Fitting a nanobody to the head-to-tail stopper

The surface that this nanobody covers on the head-to-tail stopper has three parts: a helix bearing hydrophobic side chains, a set of strands where basic residues lie beside a phenylalanine, and a largely nonpolar loop. All structures and binding outcomes described here come from prediction, and none has been measured.

Target sequence: MSMIDRFFVWPIIVERHLGGNARGKSFAVPDTSLKAKVTIGRELITDADGREVVTTARISLPVGTPRIPAESLVTLPDRFGGSKVRVVAEAVRDSGRPALPKFYRLDLS

Starting nanobody: QLQLVESGGGLVQAGGSMRLSCAASRNINDDIMGWHRQAPGKQRELVAKILGTLTDYADSVKGRFTISRDNTKNTVYLQMNSLKVEDTAVYYCAAFDFDSVEQYWGQGTQVTVSS

Backbone model:
């Protein structure tokens, strides 16, 4: 259990993106089992398609969290506005150095 | 944008005690603070780390070293007891900023344990 696991305290609801078609995007059944670290703030990032996007929030989760691909929806707790936000980018943050923590980061818009 | 300054190193006889201090230039409540050491010809190794009230130690120092913090002074300490010659090293303070994924290092302070 990582020392940073104590930061993962905010319950979130995740609807994983399954694909899109002419009738719209489809999503998995909401996953309500996850807790994350939530950081609110604007940041300019490059999304999965190489486009620049201004994000409004980012969340961090344990490394073993099942993937939450781009276009998935995340519902944040009411104290952060309670909005349903879109995953713009996902990454595992792992420097390879044993003294540094590993975690799963999502950038949200 | 985080500066770390170590102090408290020096020469000490085996079996003695020494306390190192690390002053941070900003609030460090959400940082993983740590002490690392590097003996001549060796790789730098983690000695102890602290986040809030959680601590973790290298096996070689458990029971002898204690990491602690003073939130009002943005300072982290390493109390070293029952020092051994093999504890001789340059000791570095480190901070890991979880949000920016950045690691910051101090300049180091020499600890020399003589028999």
């Amino acid at each position: 259990m990582s020392m940073i696991d104590r930061f993962f305290v905010w319950p979130i609801i995740v609807e994983r993106h399954l694909g899109g078609n002419a009738r719209g995007k489809s999503f998995a059944v909401p996953d309500t089992s996850l807790k994350a670290k939530v950081t609110i703030g604007r940041e300019l990032i490059t999304d999965a398609d190489g486009r620049e996007v201004v994000t409004t929030a980012r969340i961090s989760l344990p490394v073993g969290t099942p993937r939450i691909p781009a276009e998935s929806l995340v519902t944040l707790p009411d104290r952060f506005g309670g909005s349903k936000v879109r995953v713009v980018a996902e990454a595992v943050r792992d420097s390879g150095r044993p003294a540094l923590p590993k975690f799963y980061r999502l950038d949200l818009s | 944008q985080l500066q770390l300054v170590e102090s408290g190193g020096g020469l000490v006889q085996a079996g003695g005690s020494m306390r190192l201090s690390c002053a941070a230039s900003r609030n460090i409540n959400d940082d993983i603070m740590g002490w690392h050491r590097q003996a001549p010809g060796k790789q730098r190794e983690l000695v102890a780390k602290i986040l809030g009230t959680l601590t973790d130690y290298a096996d070689s120092v458990k029971g002898r070293f204690t990491i602690s913090r003073d939130n009002t002074k943005n300072t982290v300490y390493l109390q070293m007891n029952s020092l051994k010659v093999e504890d001789t090293a340059v000791y570095y303070c480190a901070a890991f900023d979880f949000d920016s994924v950045e690691q910051y290092w101090g300049q180091g302070t020499q600890v020399t344990v003589s028999s």

Residues are numbered sequentially along each chain, not by an antibody scheme. At the start, the binder's CDR2 loop rests against the target helix around Met3, while its CDR1 residue Ile32 touches target Ile4 and Pro101. CDR3 reaches all three parts of the surface. Each variant is built from and compared with the best design so far, called the reference.

The first variant changes binder glutamate 102, a CDR3 residue with no lasting target contact, to valine. In short, binding is likely worse. The variant cannot be placed reliably on the target, and the contacts do not explain why.

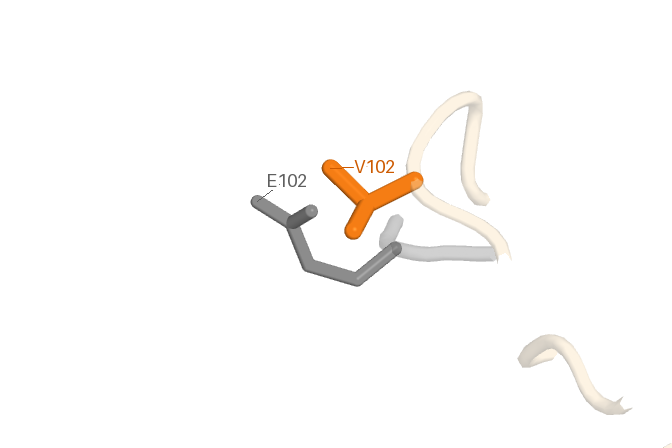
Glutamate 102 (gray) to valine (orange), superimposed on the reference pose, with no target residue (blue in other close-ups) near enough to draw. Dashes in these pictures mark polar contacts in a single prediction; the text goes by what most predictions agree on, which may be fewer bonds.

Binder aspartate 99, in CDR3, forms a salt bridge with target Lys37 and a hydrogen bond to Thr39. Judged against the reference, mutating it to glutamine diminishes predicted binding. No dependable binding mode emerges. Glutamine can hydrogen bond, but it is longer and uncharged, so loss of the salt bridge is a plausible cause.

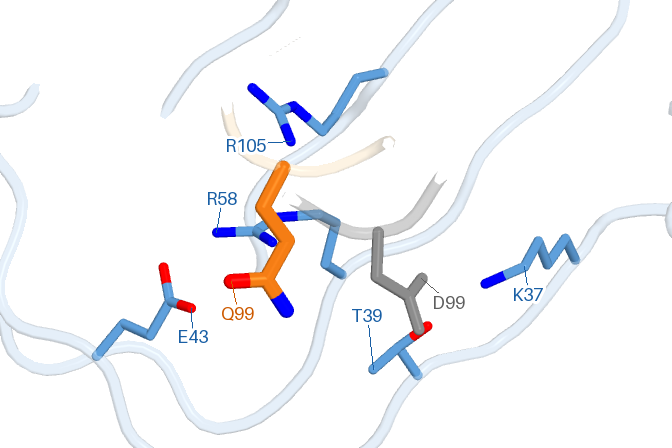
Aspartate 99 to glutamine, with target Lys37, Thr39, Glu43, Arg58 and Arg105.

The next variant changes binder phenylalanine 98 to proline and aspartate 99 to asparagine. The phenylalanine sits among target Ile4, Phe7, Lys37, Ser60 and Phe103 and makes a backbone hydrogen bond to Arg105. Predicted affinity is compromised, and the arrangement of the complex is uncertain. Proline removes both the aromatic ring and the backbone NH, while asparagine removes the charge facing target Lys37. Either mutation could be responsible.

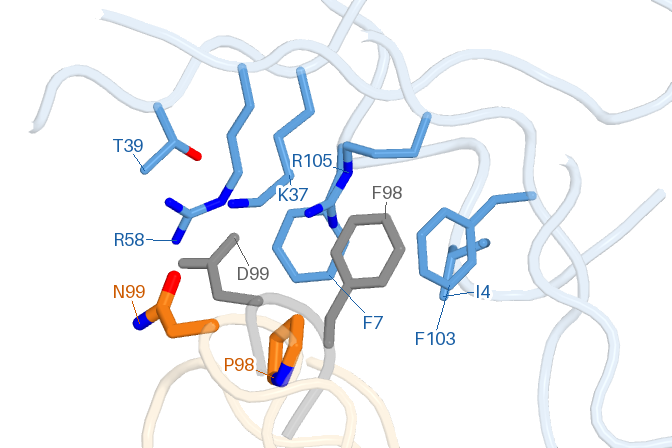
Phenylalanine 98 to proline and aspartate 99 to asparagine, superimposed on the reference pose near target Phe7, Lys37 and Phe103.

Another pair changes binder leucine 51, which lies against target Met3 and Phe7, to asparagine, and aspartate 99, the partner of target Lys37, to isoleucine. The modelled effect on binding is detrimental, with no convincing placement. A polar group replaces a hydrophobic contact and a hydrocarbon replaces a charged one, so both sites are probably mismatched, although their effects cannot be separated.

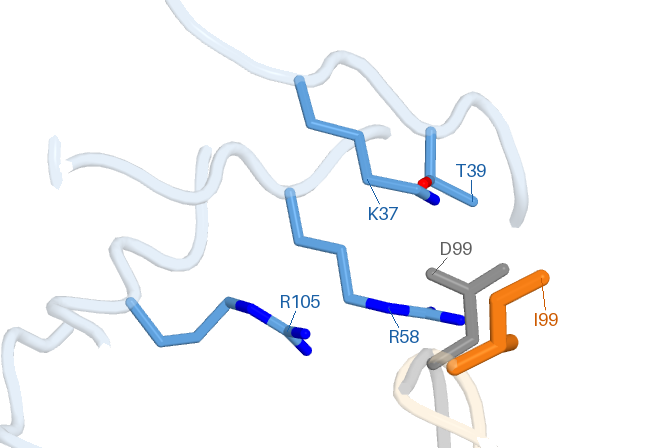
Aspartate 99 to isoleucine, superimposed on the reference pose with target Lys37, Thr39, Arg58 and Arg105.

In CDR2, binder leucine 54 touches target Met3 and Arg6, and it is now changed to serine. Put briefly, binding is predicted to be far better, and this variant becomes the reference. Serine keeps the contact with target Met3 and gives up that with Arg6. A small polar side chain may let the loop settle more closely against the helix, and indeed binder Leu51 now reaches target Ile4 and Arg6 as well.

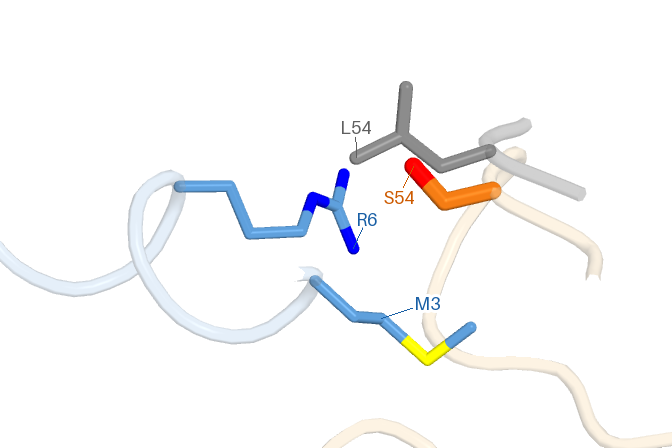
Leucine 54 to serine, with target Met3 and Arg6.

With that serine in place, binder leucine 51, nestled among target Met3, Ile4, Arg6 and Phe7, is changed to isoleucine. Relative to the reference, computed binding is greatly diminished, and the binder finds no well-defined position. The two side chains are similarly hydrophobic, but isoleucine branches nearer the backbone. The site therefore seems sensitive to shape.

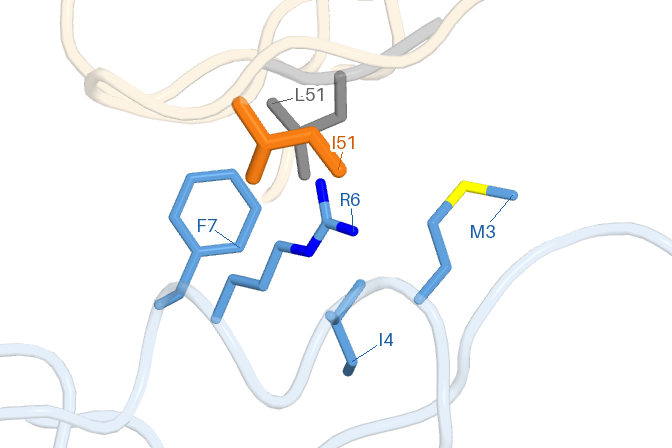
Leucine 51 to isoleucine, with target Met3, Ile4, Arg6 and Phe7.

Binder aspartate 99 is next changed to tryptophan. In the current reference it makes backbone hydrogen bonds to target Arg58 and Arg105, besides engaging Lys37 and Thr39. Expected affinity is severely compromised, and no trustworthy complex results. A bulky neutral ring is presumably a poor substitute for a small acid among basic residues.

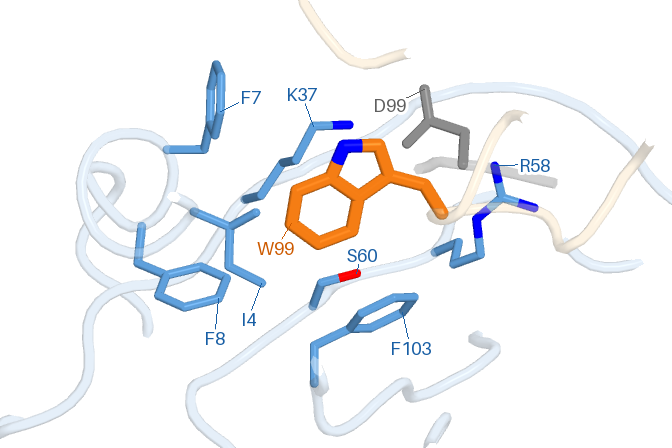
Aspartate 99 to tryptophan, with target residues including Phe7, Lys37, Arg58 and Phe103.

Binder glycine 52, in CDR2, only grazes target Arg6. The predicted effect of changing it to serine is strongly detrimental, leaving the binding mode unresolved. So slight a contact hardly explains the result. The loop may need a backbone conformation that glycine adopts easily, or it may lack room for a side chain.

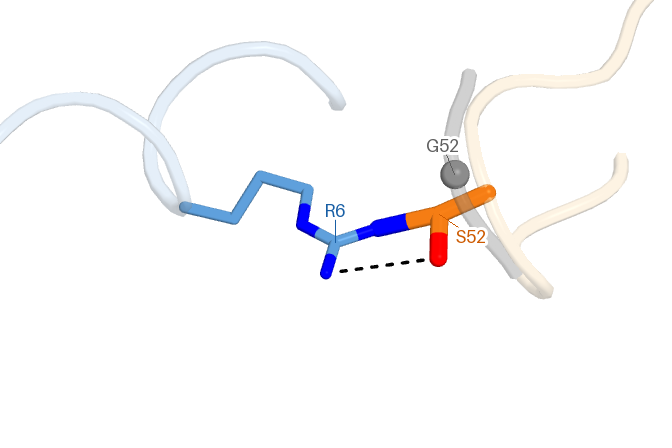
Glycine 52 to serine, with target Arg6.

A double variant changes binder aspartate 99 to asparagine and glutamine 103 to histidine. The aspartate pairs with target Lys37, and the glutamine brushes target Arg97 and Leu100. In short, binding is likely much worse, and no new contacts can be assigned with confidence. Asparagine keeps roughly the shape of aspartate without its charge, so the result fits a need for the acid, though the histidine may contribute.

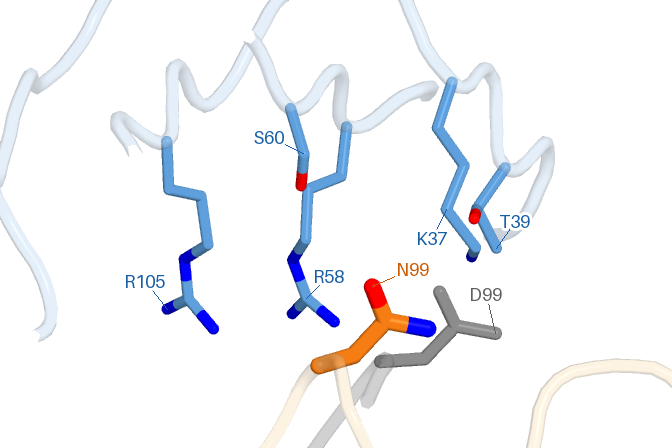
Aspartate 99 to asparagine, with target Lys37, Thr39, Arg58, Ser60 and Arg105.

Outside CDR3, binder aspartate 30 is changed to threonine and aspartate 56 to asparagine. The former, in CDR1, rests on target Phe7, and the latter, in CDR2, just reaches target Met3. Judged against the reference, the pair greatly diminishes predicted binding and yields no reliable fit. Removing negative charge may weaken attraction to this basic surface, but neither mutation is tested alone.

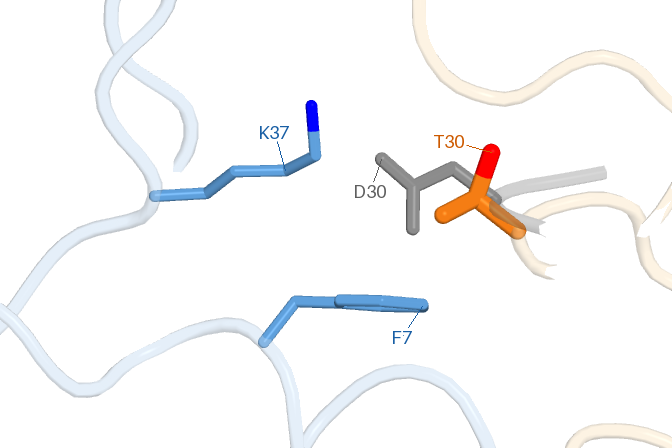
Aspartate 30 to threonine, with target Phe7 and Lys37.

Binder phenylalanine 96, which covers target Leu100, Pro101 and Phe103 from CDR3, is changed to serine. Modelled affinity is severely compromised. Serine makes no persistent contact, and the binder shifts. Its Asp30 and Asp97 gain salt bridges with target Arg6 and Lys37, respectively, and its Phe98 reaches target Phe8. However, binder Leu46 and Lys49 lose hold of target Ala99, and the lysine also leaves target Met3. The ring appears to seat the binder on the nonpolar loop, a role the new salt bridges do not fill.

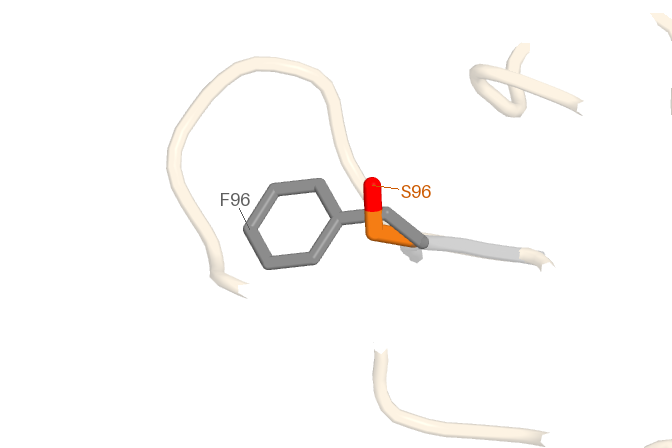
Phenylalanine 96 to serine, with the reference binder superimposed on the variant's pose and no target residue near enough to draw.

The following variant changes binder phenylalanine 98 to lysine and aspartate 99 to threonine, replacing the ring that contacts target Phe7 and Phe103 and the acid paired with Lys37. The computed effect is strongly detrimental, with no credible docking arrangement. Lost packing, a lost salt bridge and a positive charge brought near target Lys37 could each play a part.

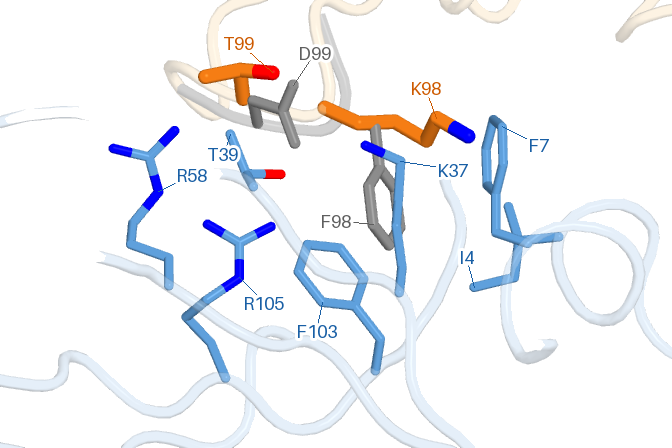
Phenylalanine 98 to lysine and aspartate 99 to threonine, superimposed on the reference pose near target Phe7, Lys37 and Phe103.

Binder isoleucine 50, in CDR2, has only a glancing contact with target Met3 and is changed to tryptophan. Put briefly, binding is expected to be far worse. Tryptophan reaches target Phe7, as does binder Ile32, while binder Asp30 moves from that residue to target Lys37. Binder Ser54 gains a hydrogen bond to target Arg6, but binder Leu46 and Lys49 lose their packing against target Ala99 and Met3, respectively. The large ring seems to gain its contact by disturbing the surrounding fit.

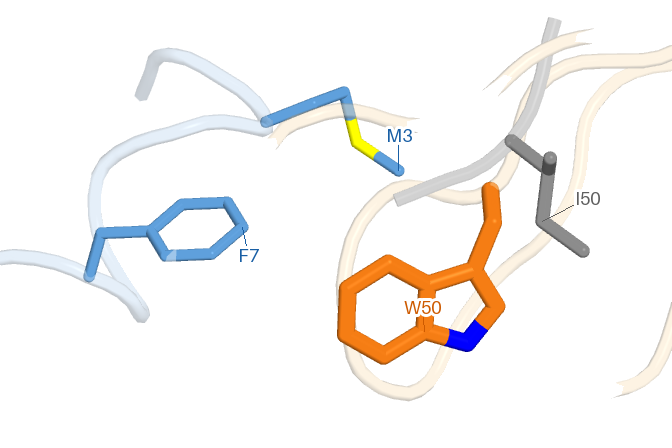
Isoleucine 50 to tryptophan, with target Met3 and Phe7.

Binder glutamine 103, in light contact with target Arg97 and Leu100, is changed to glutamate. Compared with the reference, the variant has improved predicted binding, and the glutamate joins binder Ser54 in a new reference. It forms a salt bridge with target Arg97, while binder Lys49 moves its hydrogen bond from the backbone of target Ala99 to that of Pro98. Adding charge with little change in shape probably turns a marginal contact into a useful one.

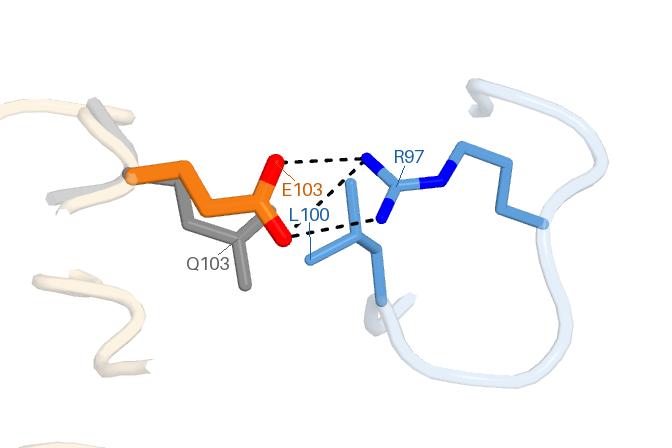
Glutamine 103 to glutamate, with target Arg97 and Leu100.

Binder isoleucine 50, still at the edge of target Met3, is now changed to leucine. Predicted affinity is compromised. Leucine has no stable target contact, and CDR3 rearranges. Binder Phe96 trades target Pro101 and Phe103 for Ala99, and binder Asp99 loses target Thr39, although binder Asp97 and Phe98 gain target Lys37 and Pro101, respectively. Since both replacements at position 50 alter contacts elsewhere, isoleucine may serve mainly to support the binder's own structure.

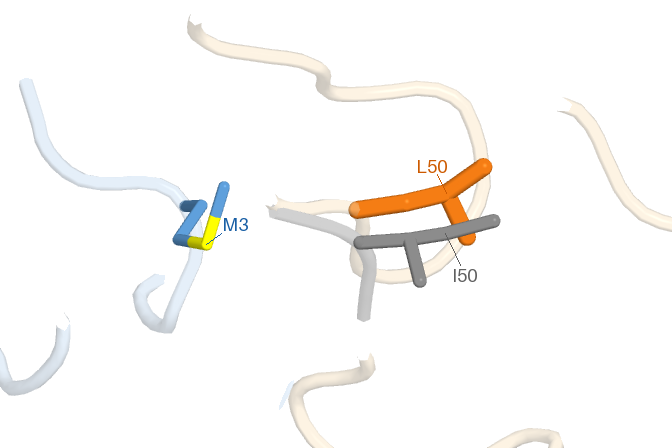
Isoleucine 50 to leucine, with target Met3.

A further variant changes binder methionine 33 to valine and valine 101 to glutamate. The methionine, in CDR1, has no regular target contact, whereas the valine, in CDR3, lies against target Phe103. The predicted effect on binding is favorable, and both mutations are kept. Binder Val33 likewise makes no lasting contact, but Glu101 retains the packing on target Phe103 and adds salt bridges with target Arg58, Arg93 and Arg105. Elsewhere, binder Phe98 gains target Phe8, binder Phe96 loses target Phe103, and binder Asp99 loses its hydrogen bonds to target Thr39 and Arg105. Charge pairing with the arginines is a plausible explanation, but the gain can be assigned only to the two mutations together.

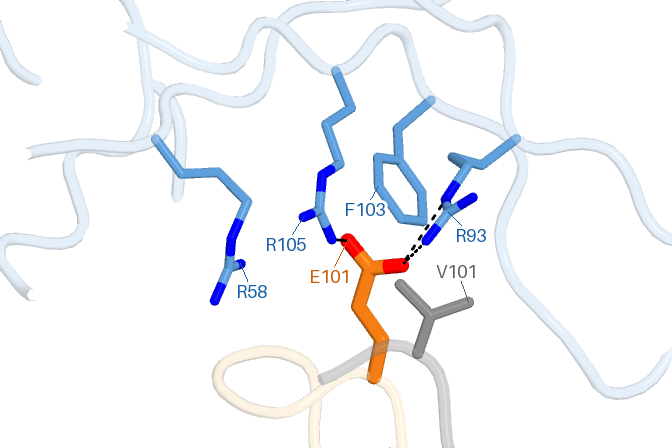
Valine 101 to glutamate, with target Arg58, Arg93, Phe103 and Arg105.

The best design thus carries methionine 33 to valine, leucine 54 to serine, valine 101 to glutamate and glutamine 103 to glutamate. It is predicted to bind far better than the starting nanobody, and its interface is modelled with confidence.

Final nanobody: QLQLVESGGGLVQAGGSMRLSCAASRNINDDIVGWHRQAPGKQRELVAKILGTSTDYADSVKGRFTISRDNTKNTVYLQMNSLKVEDTAVYYCAAFDFDSEEEYWGQGTQVTVSS

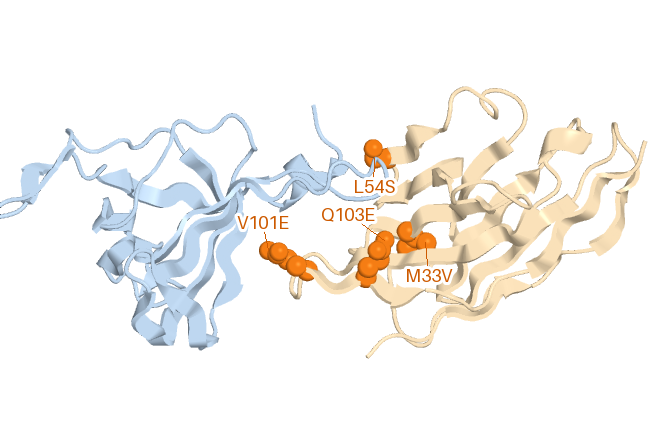
The whole final complex, with the target pale blue, the binder pale orange and the side chains that differ from the start as orange spheres.

For this target, the predictions favor a hydrophobic center bordered by acids. In the center, binder Phe98 spans the target's helix and strands, Phe96 covers its nonpolar loop, and Leu51 fits against its helix. Binder Ile32, Leu46 and Lys49 add contacts with the loop. Around them, binder Asp99 pairs with target Lys37, binder Glu101 with target Arg58, Arg93 and Arg105, binder Glu103 with target Arg97, and binder Asp30 with target Arg6.

In the binder's CDR2, the predictions prefer serine to leucine at position 54 and favor keeping Ile50, Leu51 and Gly52, where even modest substitutions fare poorly. They disfavor variants that remove the CDR3 phenylalanines or the charge at position 99. They also caution against treating a binder residue with little or no target contact, such as Ile50 or Glu102, as free to change.